Target, a DUF1877 family protein from Flectobacillus: MMVFGVKNSENIVEETDLFEQIETSENEAVDLGKEFMHLAMVLTNDVDPFSQIESIGFKSVLGISGTGEFEVGSYNVVGYLNHLQLQEVTNWLLSLSINSLEDFEQWYEKLDEEVKTTLEEFGTDSEQIYEGSFEPLLSLYQKLVEEEKAALFCLSM

Starting design, an 87-residue minibinder: MKVEDFDVVRKIKKDKLKNPRSGKEIEYDLVLFKDEDGGYRIGIFLTVEGRPYVLTVPAPSIDPDDVMAAIALVYNRAYTFLYNNFN

The predicted pose of the binder on its target:
């Protein structure tokens, strides 16, 4: 899963330079890897994040679907957040008051036991999720919000 | 086409999703199945206004992370299909 910072658009399907934006976004992208759904389970507190598609936790990882099917280079677009939607997501993430691994671990321990047990079965833990996905994603979002940008959510499959 | 016409490895879930334009609830089955070449695919079987539709994407393996990624992709295809074809 790649999350790219892109120019804000109210109609992302009509953007003609999206491939160029993605290709040049080296400092405005995060690779969540194959394990992107681990973060989605955490932010939705649900072993099936797809039951939580309308939640802000799900939107934080996968964006909003159904704005049109399109490919951008070798990527399939799976979601999008315009600037206002990205700002809402970013504000929610900041409201969790997670400023360190220790803060994240304290918050993680409050998750449902089924969620934590399922993540252990996937072979991950709170430190890997914080360092590999949560912190980099929030850092990206703060930068994108400051620059009045949007976020595009992509899978290469 | 129906779920029984496929070489189903596992029924993942049966649920409902909302058409992004109309807000109408659409029933679906989500399955992992083997295609004719022995590869794996995730299929979403939609019933829209009494008619069946099938959308599929490849899954690289049966590894849980690969399956989850294929599910994300097939959900976007389903929402896009509903958006484009059913107001």

The binder lays a helix across a hydrophobic patch that includes target Phe36, Met37, Phe50, Ile53, Val78 and Leu155, bordered by loops carrying acidic Asp48 and Glu69. All structures and binding changes here come from a model's predictions, not from measurements.

## Step 1: Ala69 and Ile71

Problem: Binder Ala69 touches target Phe36, and binder Ile71 touches target Phe50. What follows from changing alanine 69 to arginine and isoleucine 71 to methionine?

Solution: The pair is favored by the calculation and becomes the current lead. Both contacts persist, and Arg69 adds packing against target Leu155 and a hydrogen bond to the Ser156 backbone. That reach may help, though neither replacement is tested alone.

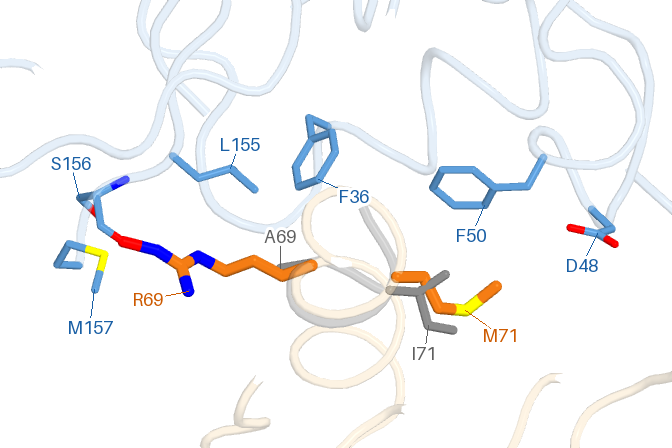
Alanine 69 to arginine and isoleucine 71 to methionine (old gray, new orange), near target Phe36, Phe50 and Ser156 (blue). Here and below, any dashes link polar atoms that lie close in one sampled model; only those that persist from model to model count as bonds in the text.

## Step 2: Tyr79

Problem: Binder Tyr79 rests against target Ile53 and Ser65. What does tyrosine 79 to alanine do?

Solution: It is predicted to diminish binding and is dropped. Alanine reaches only Ser65, and several contacts elsewhere vanish, suggesting that the ring helps seat the helix.

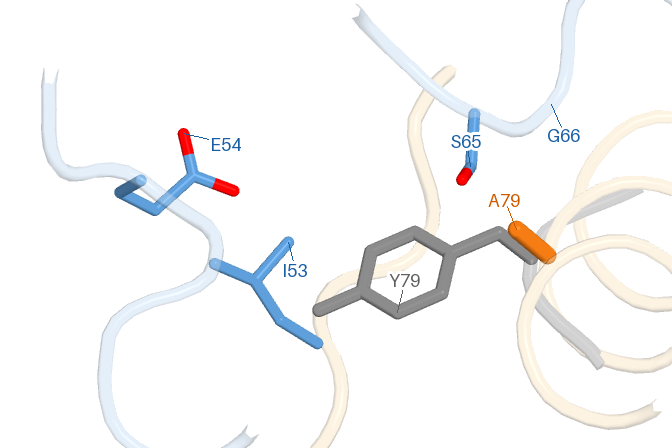
Tyrosine 79 to alanine, beside target Ile53 and Ser65.

## Step 3: Asp65 and Leu73

Problem: Binder Asp65 hydrogen-bonds to target His38 and touches Phe122; binder Leu73 meets target Asn76, Val78 and Leu155. How do aspartate 65 to glutamate and leucine 73 to glutamine fare?

Solution: The prediction is about level, so the current lead stays. Glu65 shifts to target Met37 and Gln73 retains only Leu155, so the lost contacts seem dispensable.

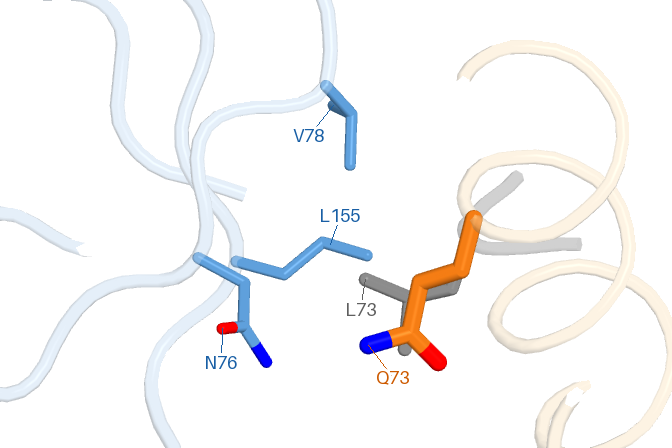
Leucine 73 to glutamine, with target Asn76, Val78 and Leu155.

## Step 4: Asp65 and Ala72

Problem: Binder Asp65 contacts target His38 and Phe122, while binder Ala72 sits against target Phe36 and Phe50. What about aspartate 65 to phenylalanine with alanine 72 to tyrosine?

Solution: The calculation strongly disfavors the pair, which is discarded. The binder cannot be placed reliably. Tyrosine may be too large for alanine's space, but either replacement could be responsible.

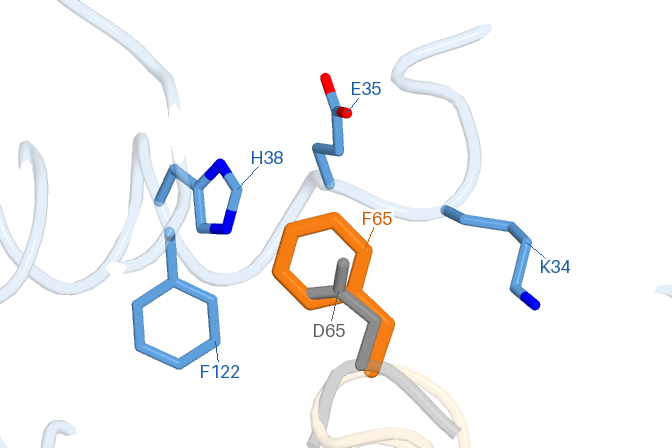
Aspartate 65 to phenylalanine, overlaid on the earlier design's pose near target His38 and Phe122.

## Step 5: Tyr75 and Asn76

Problem: Binder Tyr75 lies against target Phe50 and Ile53. Binder Asn76 touches target Val78 and hydrogen-bonds to the backbone of Gly66, Gly68 and Val77. What comes of tyrosine 75 to leucine and asparagine 76 to isoleucine?

Solution: The variant comes out far behind in the prediction and is set aside. No dependable binding arrangement emerges. Isoleucine's side chain cannot make asparagine's hydrogen bonds, which plausibly contributes.

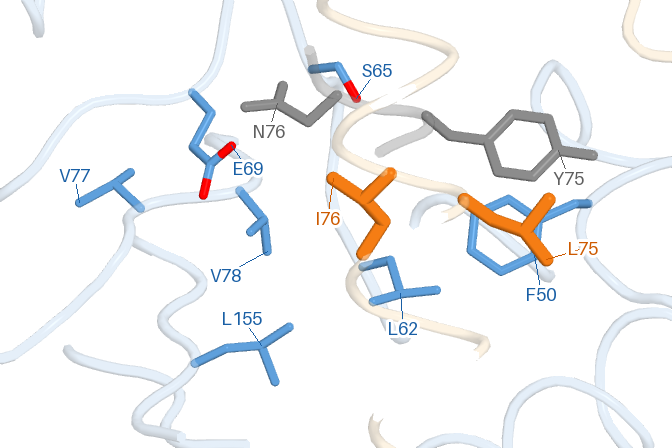
Tyrosine 75 to leucine and asparagine 76 to isoleucine, near target Phe50, Val77 and Val78.

## Step 6: Lys18 and Met68

Problem: Binder Lys18, on a strand, has no lasting target contact; binder Met68 touches target Met37, Met41 and Phe122. What happens with lysine 18 to histidine and methionine 68 to isoleucine?

Solution: Together they are predicted to boost binding, and both are kept. His18 packs against and hydrogen-bonds to target Glu54, which also gains a bond from binder Tyr79. Ile68 covers target Phe36 and Met37. The gain could reflect the polar contacts, the repacking or both.

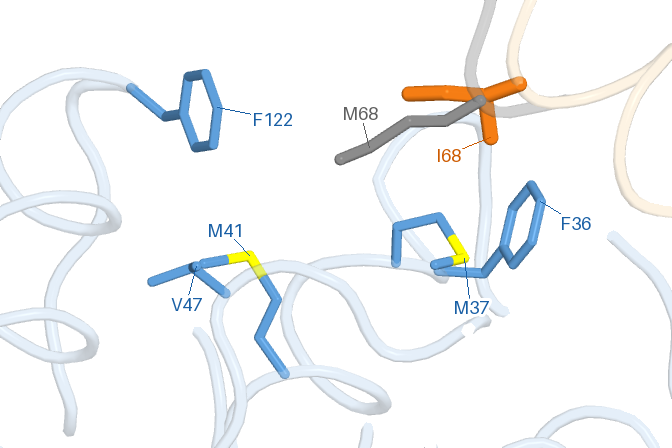
Methionine 68 to isoleucine, among target Phe36, Met37 and Met41.

## Step 7: Asp15 and Leu17

Problem: Binder Asp15 hydrogen-bonds to target Ser51 near the like-charged Asp48, and binder Leu17 grazes target Glu54. How do aspartate 15 to tyrosine and leucine 17 to methionine perform?

Solution: They are heavily disfavored by the calculation and left out. Tyr15 hydrogen-bonds to target Asp48 and packs against it, Phe50 and Ser51, while Met17 still only brushes Glu54. These contacts do not explain the loss.

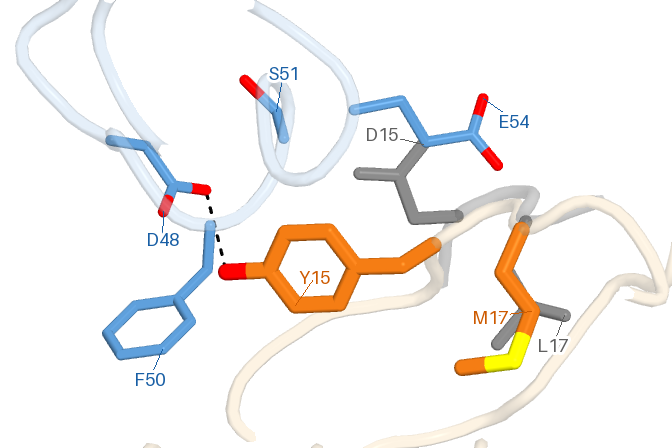
Aspartate 15 to tyrosine and leucine 17 to methionine, facing target Asp48, Ser51 and Glu54.

## Step 8: Arg69

Problem: Binder Arg69 touches target Leu155 and bonds to the Ser156 backbone. What is the effect of arginine 69 to lysine?

Solution: Predicted binding is essentially unchanged, and arginine stays. Lysine keeps both contacts and adds target Met157, so either long hydrogen-bond donor appears to serve.

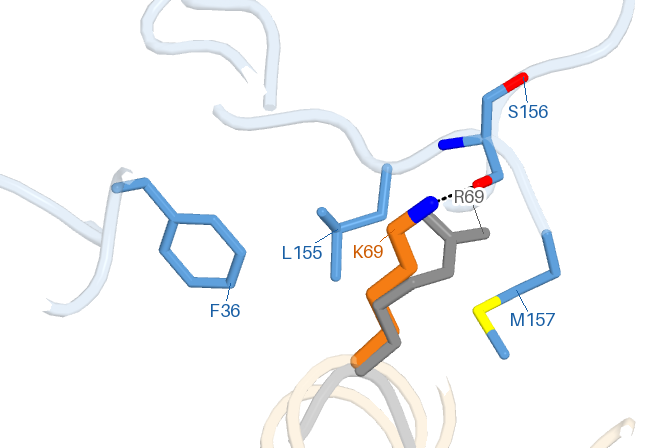
Arginine 69 to lysine, beside target Leu155, Ser156 and Met157.

## Step 9: Met71 and Ala72

Problem: Binder Met71 and Ala72 both press against target Phe50. Where do methionine 71 to tryptophan and alanine 72 to valine leave the design?

Solution: It comes out far behind in the prediction, so the current lead holds. The model finds no convincing placement. As in step 4, crowding at position 72 is possible, though tryptophan could also interfere.

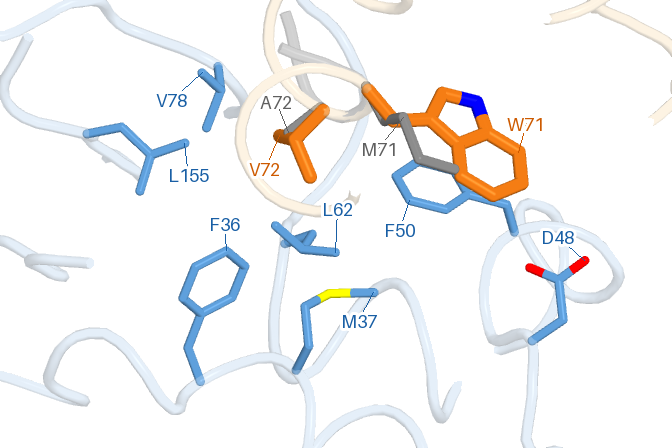
Methionine 71 to tryptophan and alanine 72 to valine, near target Phe36 and Phe50.

## Step 10: Leu73 and Tyr79

Problem: Binder Leu73 touches target Asn76 and Val78. Binder Tyr79 meets target Ile53, Glu54 and Ser65, hydrogen-bonding to Glu54. What about leucine 73 to glutamate with tyrosine 79 to phenylalanine?

Solution: The pair is predicted to diminish binding sharply and is dropped. The geometry is uncertain, but phenylalanine lacks the bonding hydroxyl, and glutamate brings charge to a partly hydrophobic surface. Either might be costly.

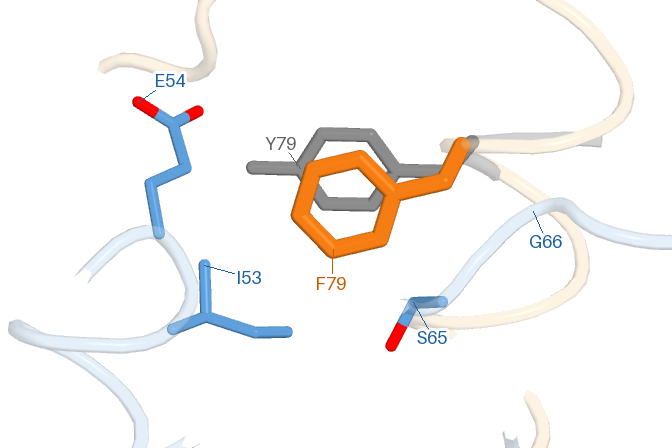
Tyrosine 79 to phenylalanine, overlaid on the earlier design's pose near target Ile53 and Glu54.

## Step 11: Arg77 and Thr80

Problem: Binder Arg77 forms a salt bridge with target Glu69. Binder Thr80 touches target Gly68 and Glu69, bonding to the Gly68 backbone. What do arginine 77 to valine and threonine 80 to valine do?

Solution: The calculation strongly disfavors them, and neither is kept. Both valines still touch the loop, and binder Asn76 gains bonds to target Thr67. This apparently cannot offset losing the salt bridge, threonine's hydrogen bond and binder Ile68's contact with target Phe36.

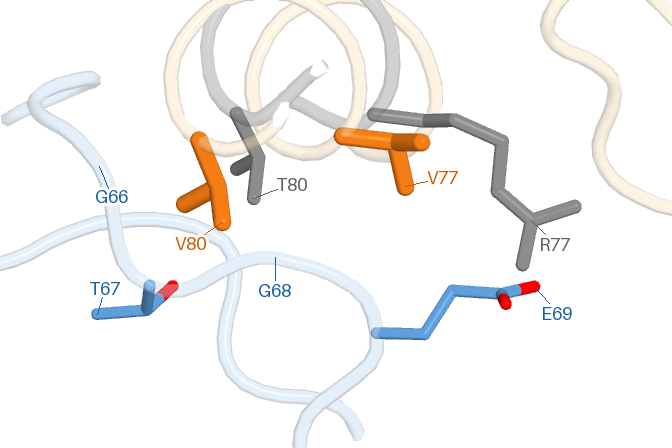
Arginine 77 to valine and threonine 80 to valine, along target Gly66 through Glu69.

## Step 12: Lys13

Problem: Binder Lys13 makes a salt bridge with target Asp48 and a hydrogen bond to Ser51. How does lysine 13 to arginine fare?

Solution: It comes out ahead in the prediction and joins the current lead. Arginine keeps the bridge and trades the hydrogen bond for packing against target Phe50 and Ser51, probably helped by its broad, flat tip.

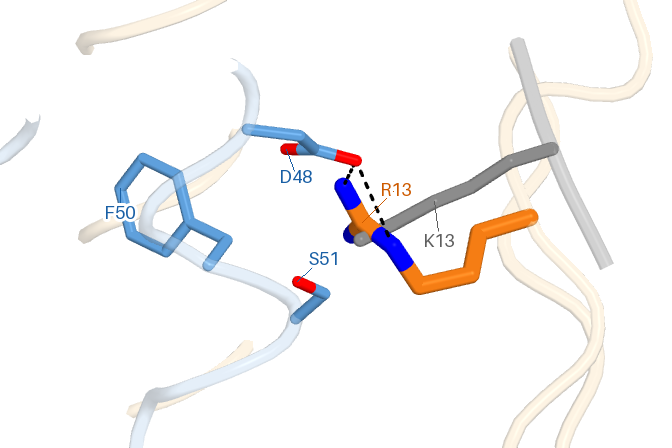
Lysine 13 to arginine, with target Asp48, Phe50 and Ser51.

## Step 13: Arg13 and Tyr75

Problem: Binder Arg13 engages target Asp48, Phe50 and Ser51; binder Tyr75 covers target Phe50 and Ile53. What follows from arginine 13 to histidine and tyrosine 75 to leucine?

Solution: They are predicted to diminish binding greatly and are discarded. His13 hydrogen-bonds to target Asp48 and the Phe50 backbone but forms no salt bridge. Leu75 keeps both partners, yet binder Ala72 and Tyr79 lose target Phe50 and Glu54, respectively. Lost charge pairing and looser packing may both matter.

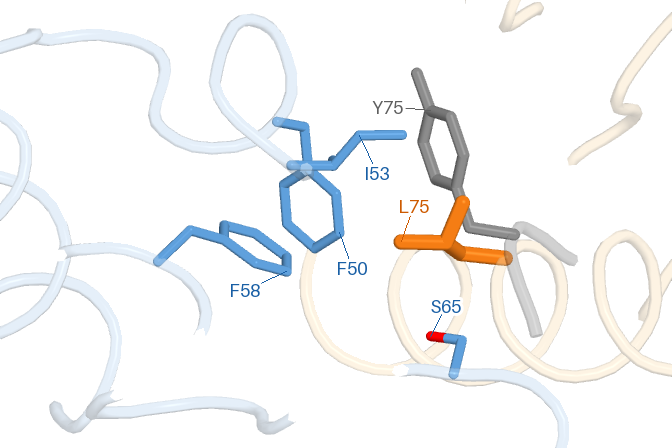
Tyrosine 75 to leucine, beside target Phe50 and Ile53.

## Step 14: Leu73 and Arg77

Problem: Binder Leu73 touches target Asn76, and binder Arg77 pairs with target Glu69. What happens with leucine 73 to histidine and arginine 77 to tyrosine?

Solution: This variant is strongly disfavored by the calculation, and the current lead stands. No reliable complex emerges. As in step 11, removing the positive charge facing Glu69 may contribute.

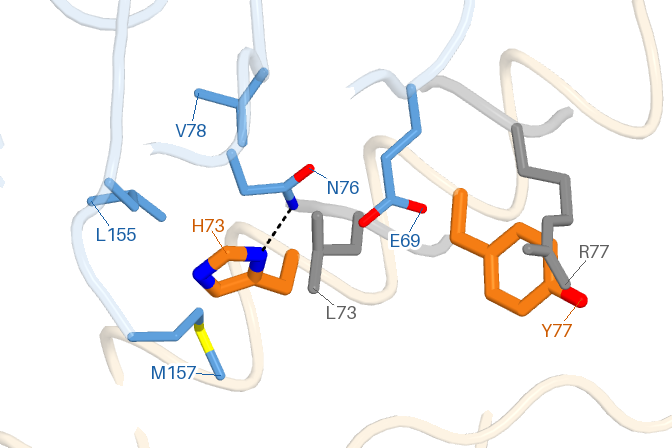
Leucine 73 to histidine and arginine 77 to tyrosine, near target Glu69 and Asn76.

## Step 15: Arg69 and Asn76

Problem: Binder Arg69 contacts target Leu155 and Ser156; binder Asn76 bonds to target Gly66, Thr67, Gly68 and Val77 and touches Val78. What comes of arginine 69 to leucine and asparagine 76 to tryptophan?

Solution: The pair comes out far behind in the prediction and is not kept. The binder's placement is unresolved. Leucine's side chain cannot hydrogen-bond, and tryptophan probably cannot fit asparagine's niche.

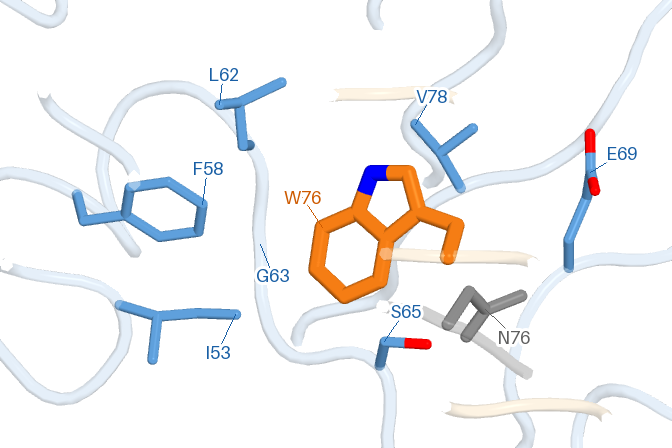
Asparagine 76 to tryptophan, among target Ser65, Glu69 and Val78.

## What the target wants

The best design carries the replacements from steps 1, 6 and 12 and comes out far ahead of the start in the prediction, with a confidently modelled interface.

Final sequence: MKVEDFDVVRKIRKDKLHNPRSGKEIEYDLVLFKDEDGGYRIGIFLTVEGRPYVLTVPAPSIDPDDVIRAMALVYNRAYTFLYNNFN

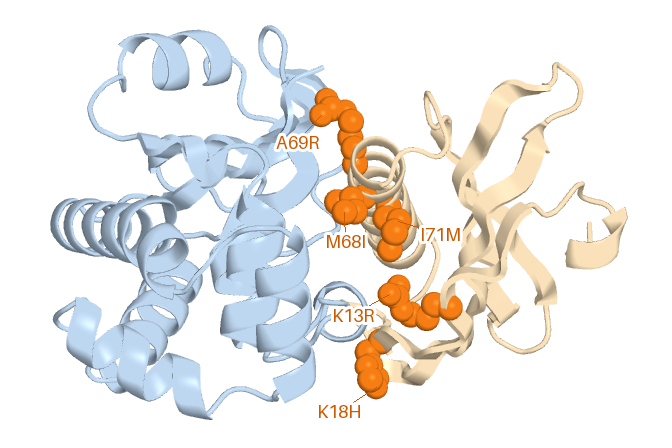
The final complex, with the target pale blue, the binder pale orange and changed side chains as orange spheres.

The predictions favor a binder helix with hydrophobic Ile68, Met71, Tyr75 and a small Ala72 over target Phe36, Met37, Phe50, Ile53 and Val78. Alongside these, they favor hydrogen bonders: compact binder Asn76 and Thr80 at the target's Gly66–Gly68 loop, arginine or lysine at binder position 69 for the target's Ser156 backbone, and binder His18 and Tyr79 at target Glu54. Arginines at binder positions 13 and 77 pair with target Asp48 and Glu69.

The predictions disfavor cutting binder Tyr79 down to alanine. They also disfavor variants that enlarge Ala72, put leucine at 75, remove the charge at 13 or 77, or make 76 or 80 hydrophobic, although that evidence comes from paired replacements. As step 7 shows, added contacts do not guarantee better predicted binding.